Scientist: The binder covers a patch of helix and neighbouring loops on an HTH araC/xylS-type domain-containing protein from Persicobacter diffluens.

The target is: MLMAEILTRALAQFDEEGQREEGISLATKNALNDLEVYINENLHENILVEDLCRRIGFSKTKLHHLFKGHFGHSIYDHIKIARIRKAKSLLVTSDLAVAEIAVFVGYQSVPHFSNVFKKNVGITPIQFRKGYRRELSF

The starting binder, a nanobody numbered sequentially along its chain, is: EVQLVESGGGVVQPGGSLRLSCVASRISISHSVMAWYRQTPGNQRDWLATISSKGDAAYADSVKGRFTVSRDNAKNTVYLQMNSLRPEDTALYYCRDLIRDYWGQGTLVTVSS

How do they meet?

Colleague: Every structure and binding outcome here is a prediction from a modelled interface, not a measurement. Binder His31 and Ser53 hydrogen-bond to target Glu45 in a loop, while binder Val33 and Ile99 rest against the adjacent His44. On the target helix, Glu100 takes hydrogen bonds from binder Tyr37, Trp47 and Thr50, and Phe104 meets binder Leu98 and Ile99.

Scientist: Is Leu98Asn in the binder deleterious to binding?

Colleague: Yes, it is predicted to be severely deleterious. Leu98 in CDR3 lies against target Phe104, and with asparagine the binder has no reliable placement. A small polar amide is probably a poor partner for that ring.

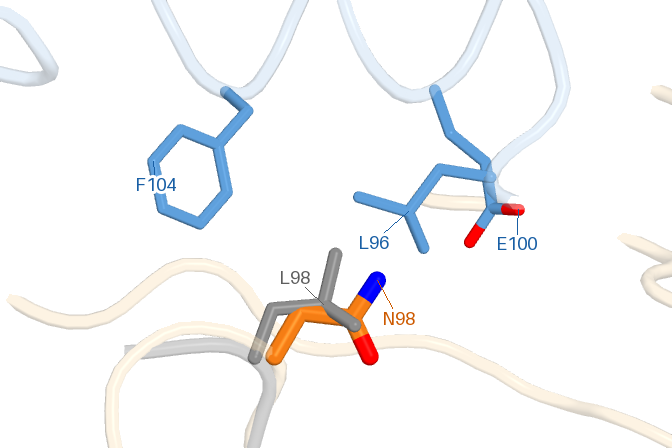
Leu98Asn laid onto the earlier pose, with the old side chain gray, the new one orange, and target Leu96, Glu100 and Phe104 blue. The close-ups each come from a single predicted structure, whose polar contacts are dashed; the text follows the consensus of the predictions, so the two can differ.

Scientist: How does Lys54Asp compare with the incumbent, our best design so far?

Colleague: It probably underperforms by a wide margin. Lys54 in CDR2 touches target Asn46, but the variant's contacts are uncertain. A negative charge near target Glu45 may be repelled.

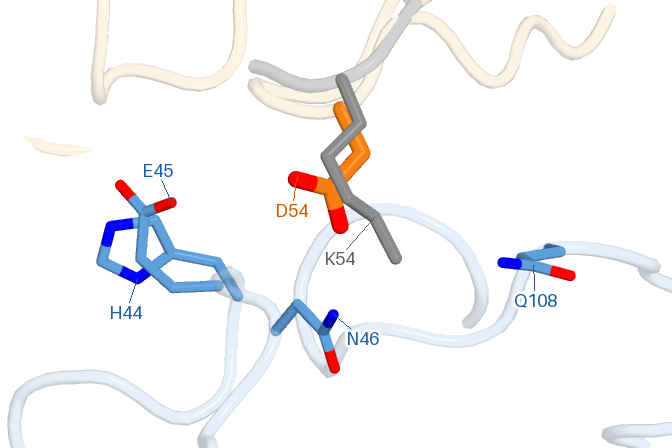
Lys54Asp overlaid on the earlier pose, near target His44, Glu45, Asn46 and Gln108.

Scientist: Does Ser53Gly enhance binding?

Colleague: No, it sharply reduces predicted binding. Glycine removes the CDR2 hydroxyl that bonds to target Glu45, and no convincing arrangement emerges. Both the missing bond and a floppier loop could contribute.

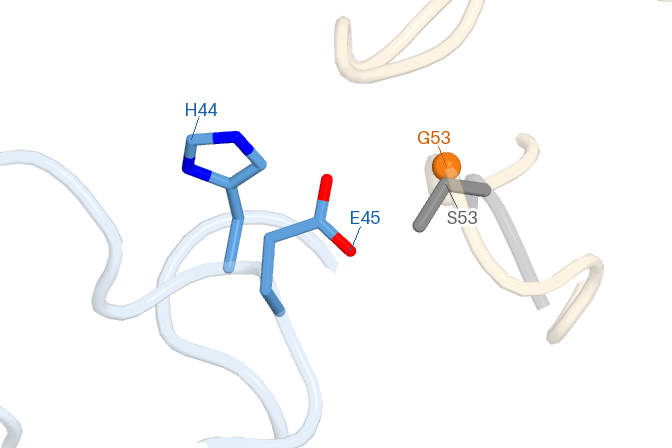
Ser53Gly beside target His44 and Glu45.

Scientist: Do Ser52Lys and Leu98Phe together leave binding intact?

Colleague: No, they are expected to impair it badly. Ser52 in CDR2 only grazes target Val103, while binder Leu98 meets target Phe104. Both replacements are bulkier and might crowd the interface, but the variant cannot be placed reliably, and neither change can be blamed alone.

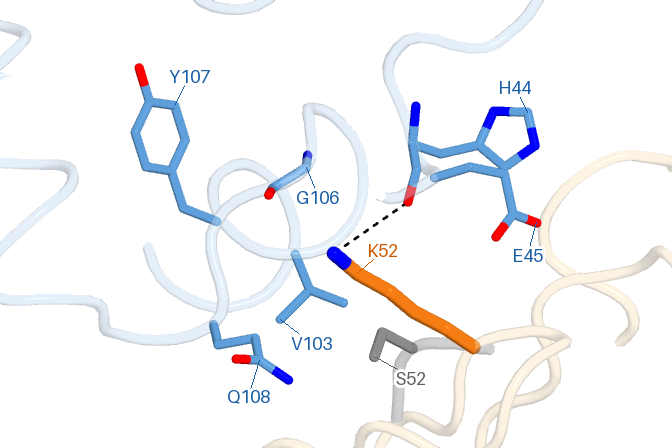
Ser52Lys among target residues including Glu45, Val103 and Gln108.

Scientist: Is Ile99Val deleterious?

Colleague: No, it is predicted to be advantageous, and this variant becomes the incumbent. Ile99 in CDR3 touches target His44 and Phe104. Valine, still hydrophobic and branched but one carbon smaller, keeps only the His44 contact. The contacts do not explain the gain.

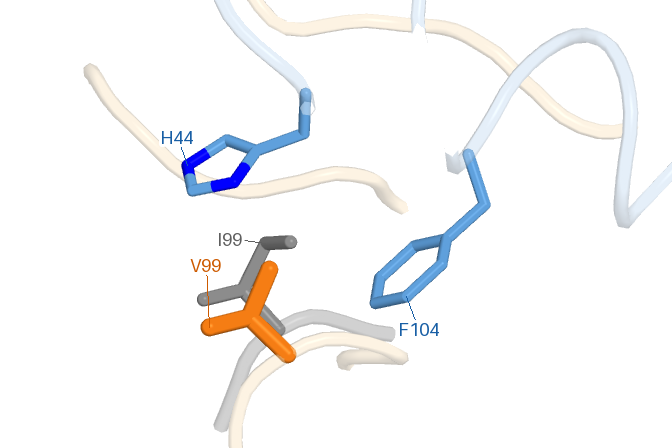
Ile99Val beside target His44 and Phe104.

Scientist: How does Val99Thr fare against that incumbent?

Colleague: It probably falls far short. Valine leans on target His44, whereas the threonine variant finds no dependable fit. The two side chains have similar shapes, which suggests that the trouble is a hydroxyl where a methyl group belongs.

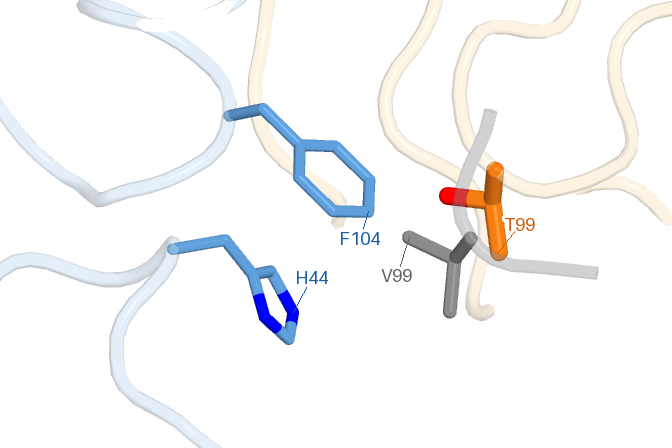
Val99Thr with target His44 and Phe104.

Scientist: Does Asp56Asn enhance binding?

Colleague: Yes, it enhances predicted binding and joins Val99 in the incumbent. Asp56 in CDR2 rests against target Gln108. Asparagine keeps that contact and adds hydrogen bonds to the backbone of target Tyr107 and Gln108. Its amide can donate hydrogen bonds, which a carboxylate cannot, though shedding the charge may also help.

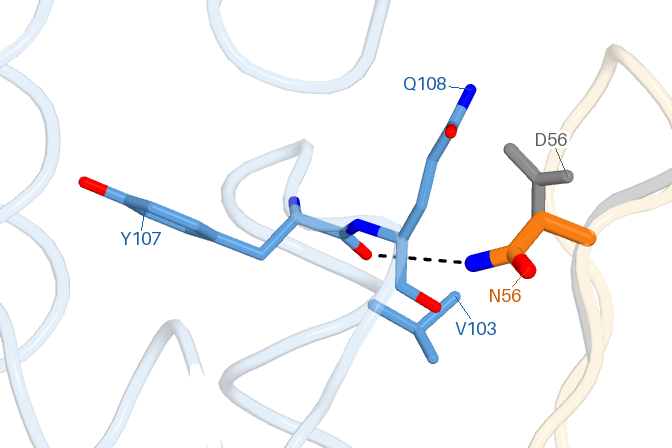
Asp56Asn near target Val103, Tyr107 and Gln108.

Scientist: Does His31Leu leave binding intact?

Colleague: No, modelled binding is heavily impaired. His31 in CDR1 makes a backbone hydrogen bond to target His44 and a side-chain bond to target Glu45. The variant's position is unresolved, but leucine cannot bond to that carboxylate, which is a plausible cause.

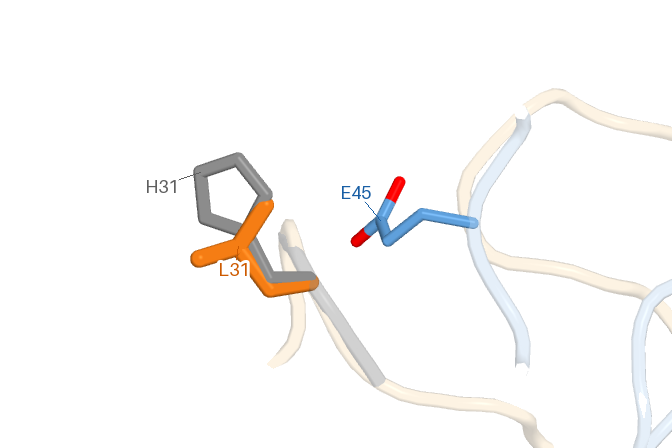
His31Leu beside target Glu45.

Scientist: Is the reversal, Val99Ile, deleterious now?

Colleague: No, it is predicted to be about neutral, so valine stays. With binder Asn56 present, either side chain reaches both target His44 and Phe104. Valine's earlier advantage seems to depend on its surroundings.

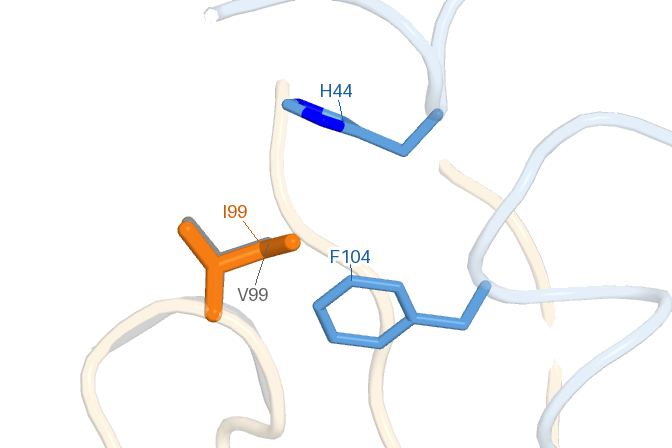
Val99Ile next to target His44 and Phe104.

Scientist: Evaluate Val33Ile with Thr50Lys against the incumbent.

Colleague: The pair probably does far worse. Val33 in CDR1 contacts target His44 and Phe104, while Thr50 in CDR2 bonds to target Glu100 and touches Val103. No trustworthy complex emerges for the variant. Lysine might seem suited to glutamate, but there may be too little room for either larger residue, and their effects cannot be separated.

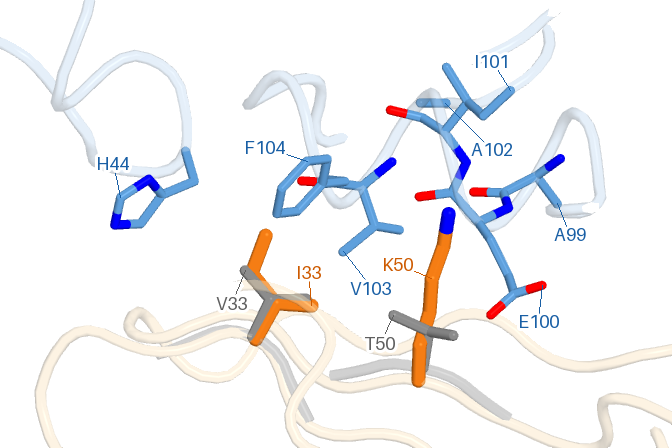
Thr50Lys and Val33Ile overlaid on the earlier pose, near target His44, Glu100, Val103 and Phe104.

Scientist: Does the variant with His31Pro and Asn56Leu enhance binding?

Colleague: No, computed binding drops steeply. Proline retains the backbone bond to target His44 but loses the bond to Glu45. Leucine still touches target Gln108 but gives up the bonds to that loop's backbone. Binder Ser53 also loses its bond to target Glu45. These losses probably add up, though each change's share is unknown.

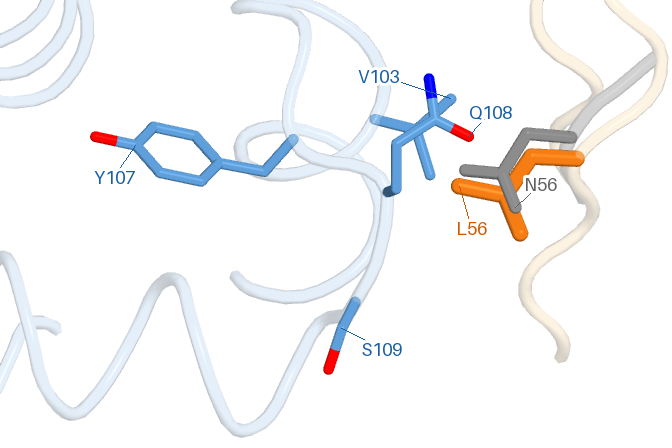
Asn56Leu with target Val103, Tyr107, Gln108 and Ser109.

Scientist: Does Ser53Tyr leave binding intact?

Colleague: No, it greatly impairs predicted binding. Tyrosine lies against target His44 and Glu45 and bonds to the backbone of target Asn46. However, serine's bond to Glu45 disappears, and binder Val99 loses touch with target Phe104. Taken with the glycine result, this suggests that the site suits a small hydrogen-bond donor, and that new contacts need not repay a disturbed fit.

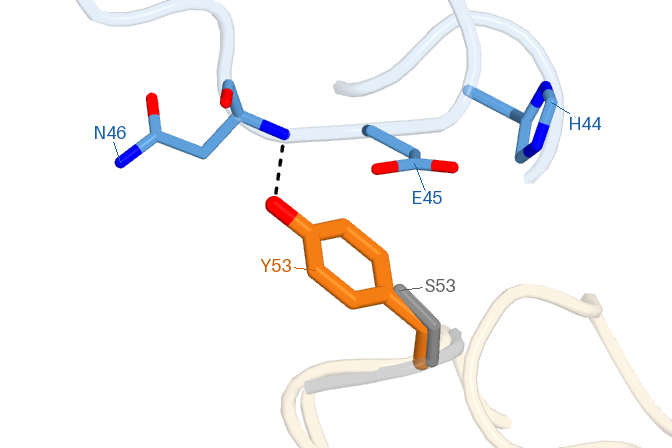
Ser53Tyr beside target His44, Glu45 and Asn46.

Scientist: Is Ala35Tyr deleterious?

Colleague: Yes, strongly so in the prediction. Ala35 in CDR1 just brushes target Glu100, and with tyrosine the binder has no clear docking position. The large ring may crowd the binder residues that already surround this glutamate.

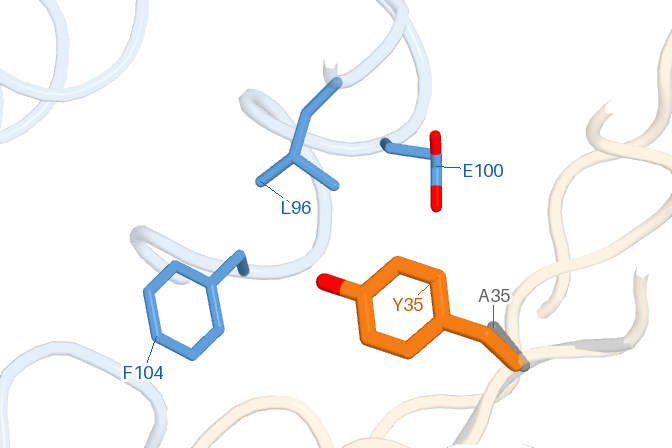
Ala35Tyr overlaid on the earlier pose, with target Leu96, Glu100 and Phe104.

Scientist: How do Lys54Asn and Asn56Phe together compare with the incumbent?

Colleague: They probably outperform it, and both are carried forward. Binder Lys54 by now only skims target Glu45, and its replacement lightly touches target Asn46 and Gln108. Phenylalanine gives up the bonds to the target backbone but lies against both Val103 and Gln108. Covering that surface may outweigh the lost bonds, although neither change is tested alone.

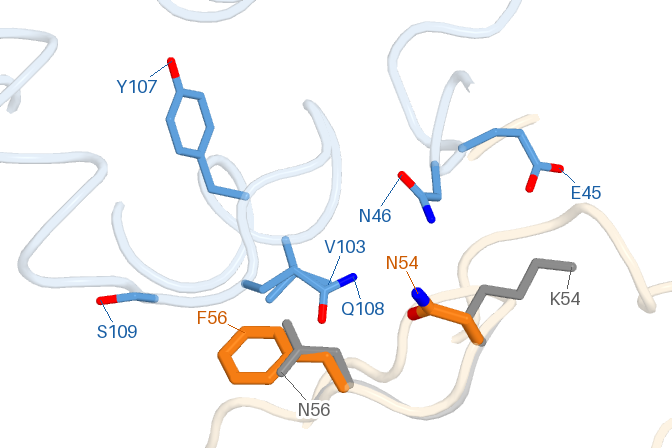
Asn56Phe and Lys54Asn among target residues including Glu45, Asn46, Val103 and Gln108.

Scientist: Does Leu98Gln enhance binding?

Colleague: No, it reduces predicted binding. Binder Leu98 now touches target Glu100 and Phe104. Glutamine keeps the ring contact and hydrogen-bonds to Glu100, but binder Thr50 loses both its bond and its close fit with that glutamate. The new bond appears to come at the expense of an existing one.

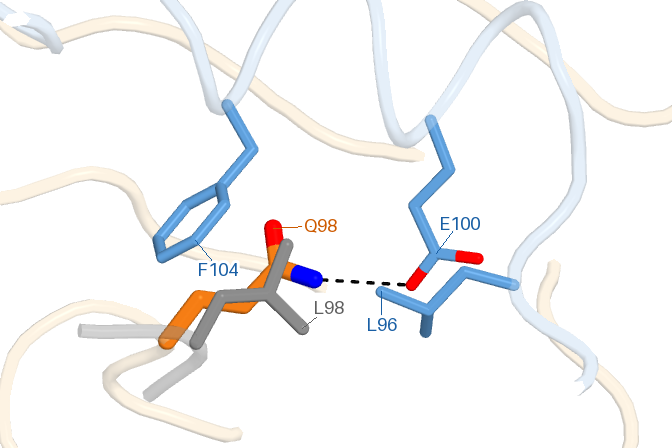
Leu98Gln near target Leu96, Glu100 and Phe104.

Scientist: Which design is best overall?

Colleague: The incumbent, which differs from the start by Lys54Asn, Asp56Phe and Ile99Val. It is predicted to bind far better than the starting design, with a confidently modelled interface.

Its sequence is: EVQLVESGGGVVQPGGSLRLSCVASRISISHSVMAWYRQTPGNQRDWLATISSNGFAAYADSVKGRFTVSRDNAKNTVYLQMNSLRPEDTALYYCRDLVRDYWGQGTLVTVSS

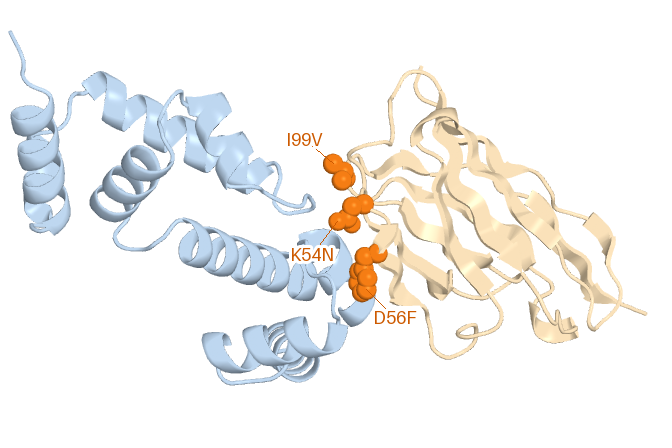
The final complex, with the target pale blue, the binder pale orange and the side chains changed from the start as orange spheres.

Scientist: What does this target want from a binder?

Colleague: The predictions favor hydrogen-bond donors for its glutamates, flanked by hydrophobic contacts. Binder His31 and Ser53 serve target Glu45, and binder Tyr37 and Thr50 serve target Glu100. Binder Trp47 covers target Ala97, Ala99 and Glu100, although neither it nor Tyr37 is varied here.

Around target His44 and Phe104, they favor modest aliphatic side chains on the binder: valine at 33, leucine at 98, and valine or isoleucine at 99. At binder position 56, asparagine beats aspartate, and phenylalanine paired with Asn54 does better still.

They disfavor polar replacements at binder positions 98 and 99, a negative charge at 54, and losing the donors at 31 and 53. Tyrosine at 35 or 53 also fares poorly, while added bulk at 33, 50, 52 and 98 is suspect only from paired changes.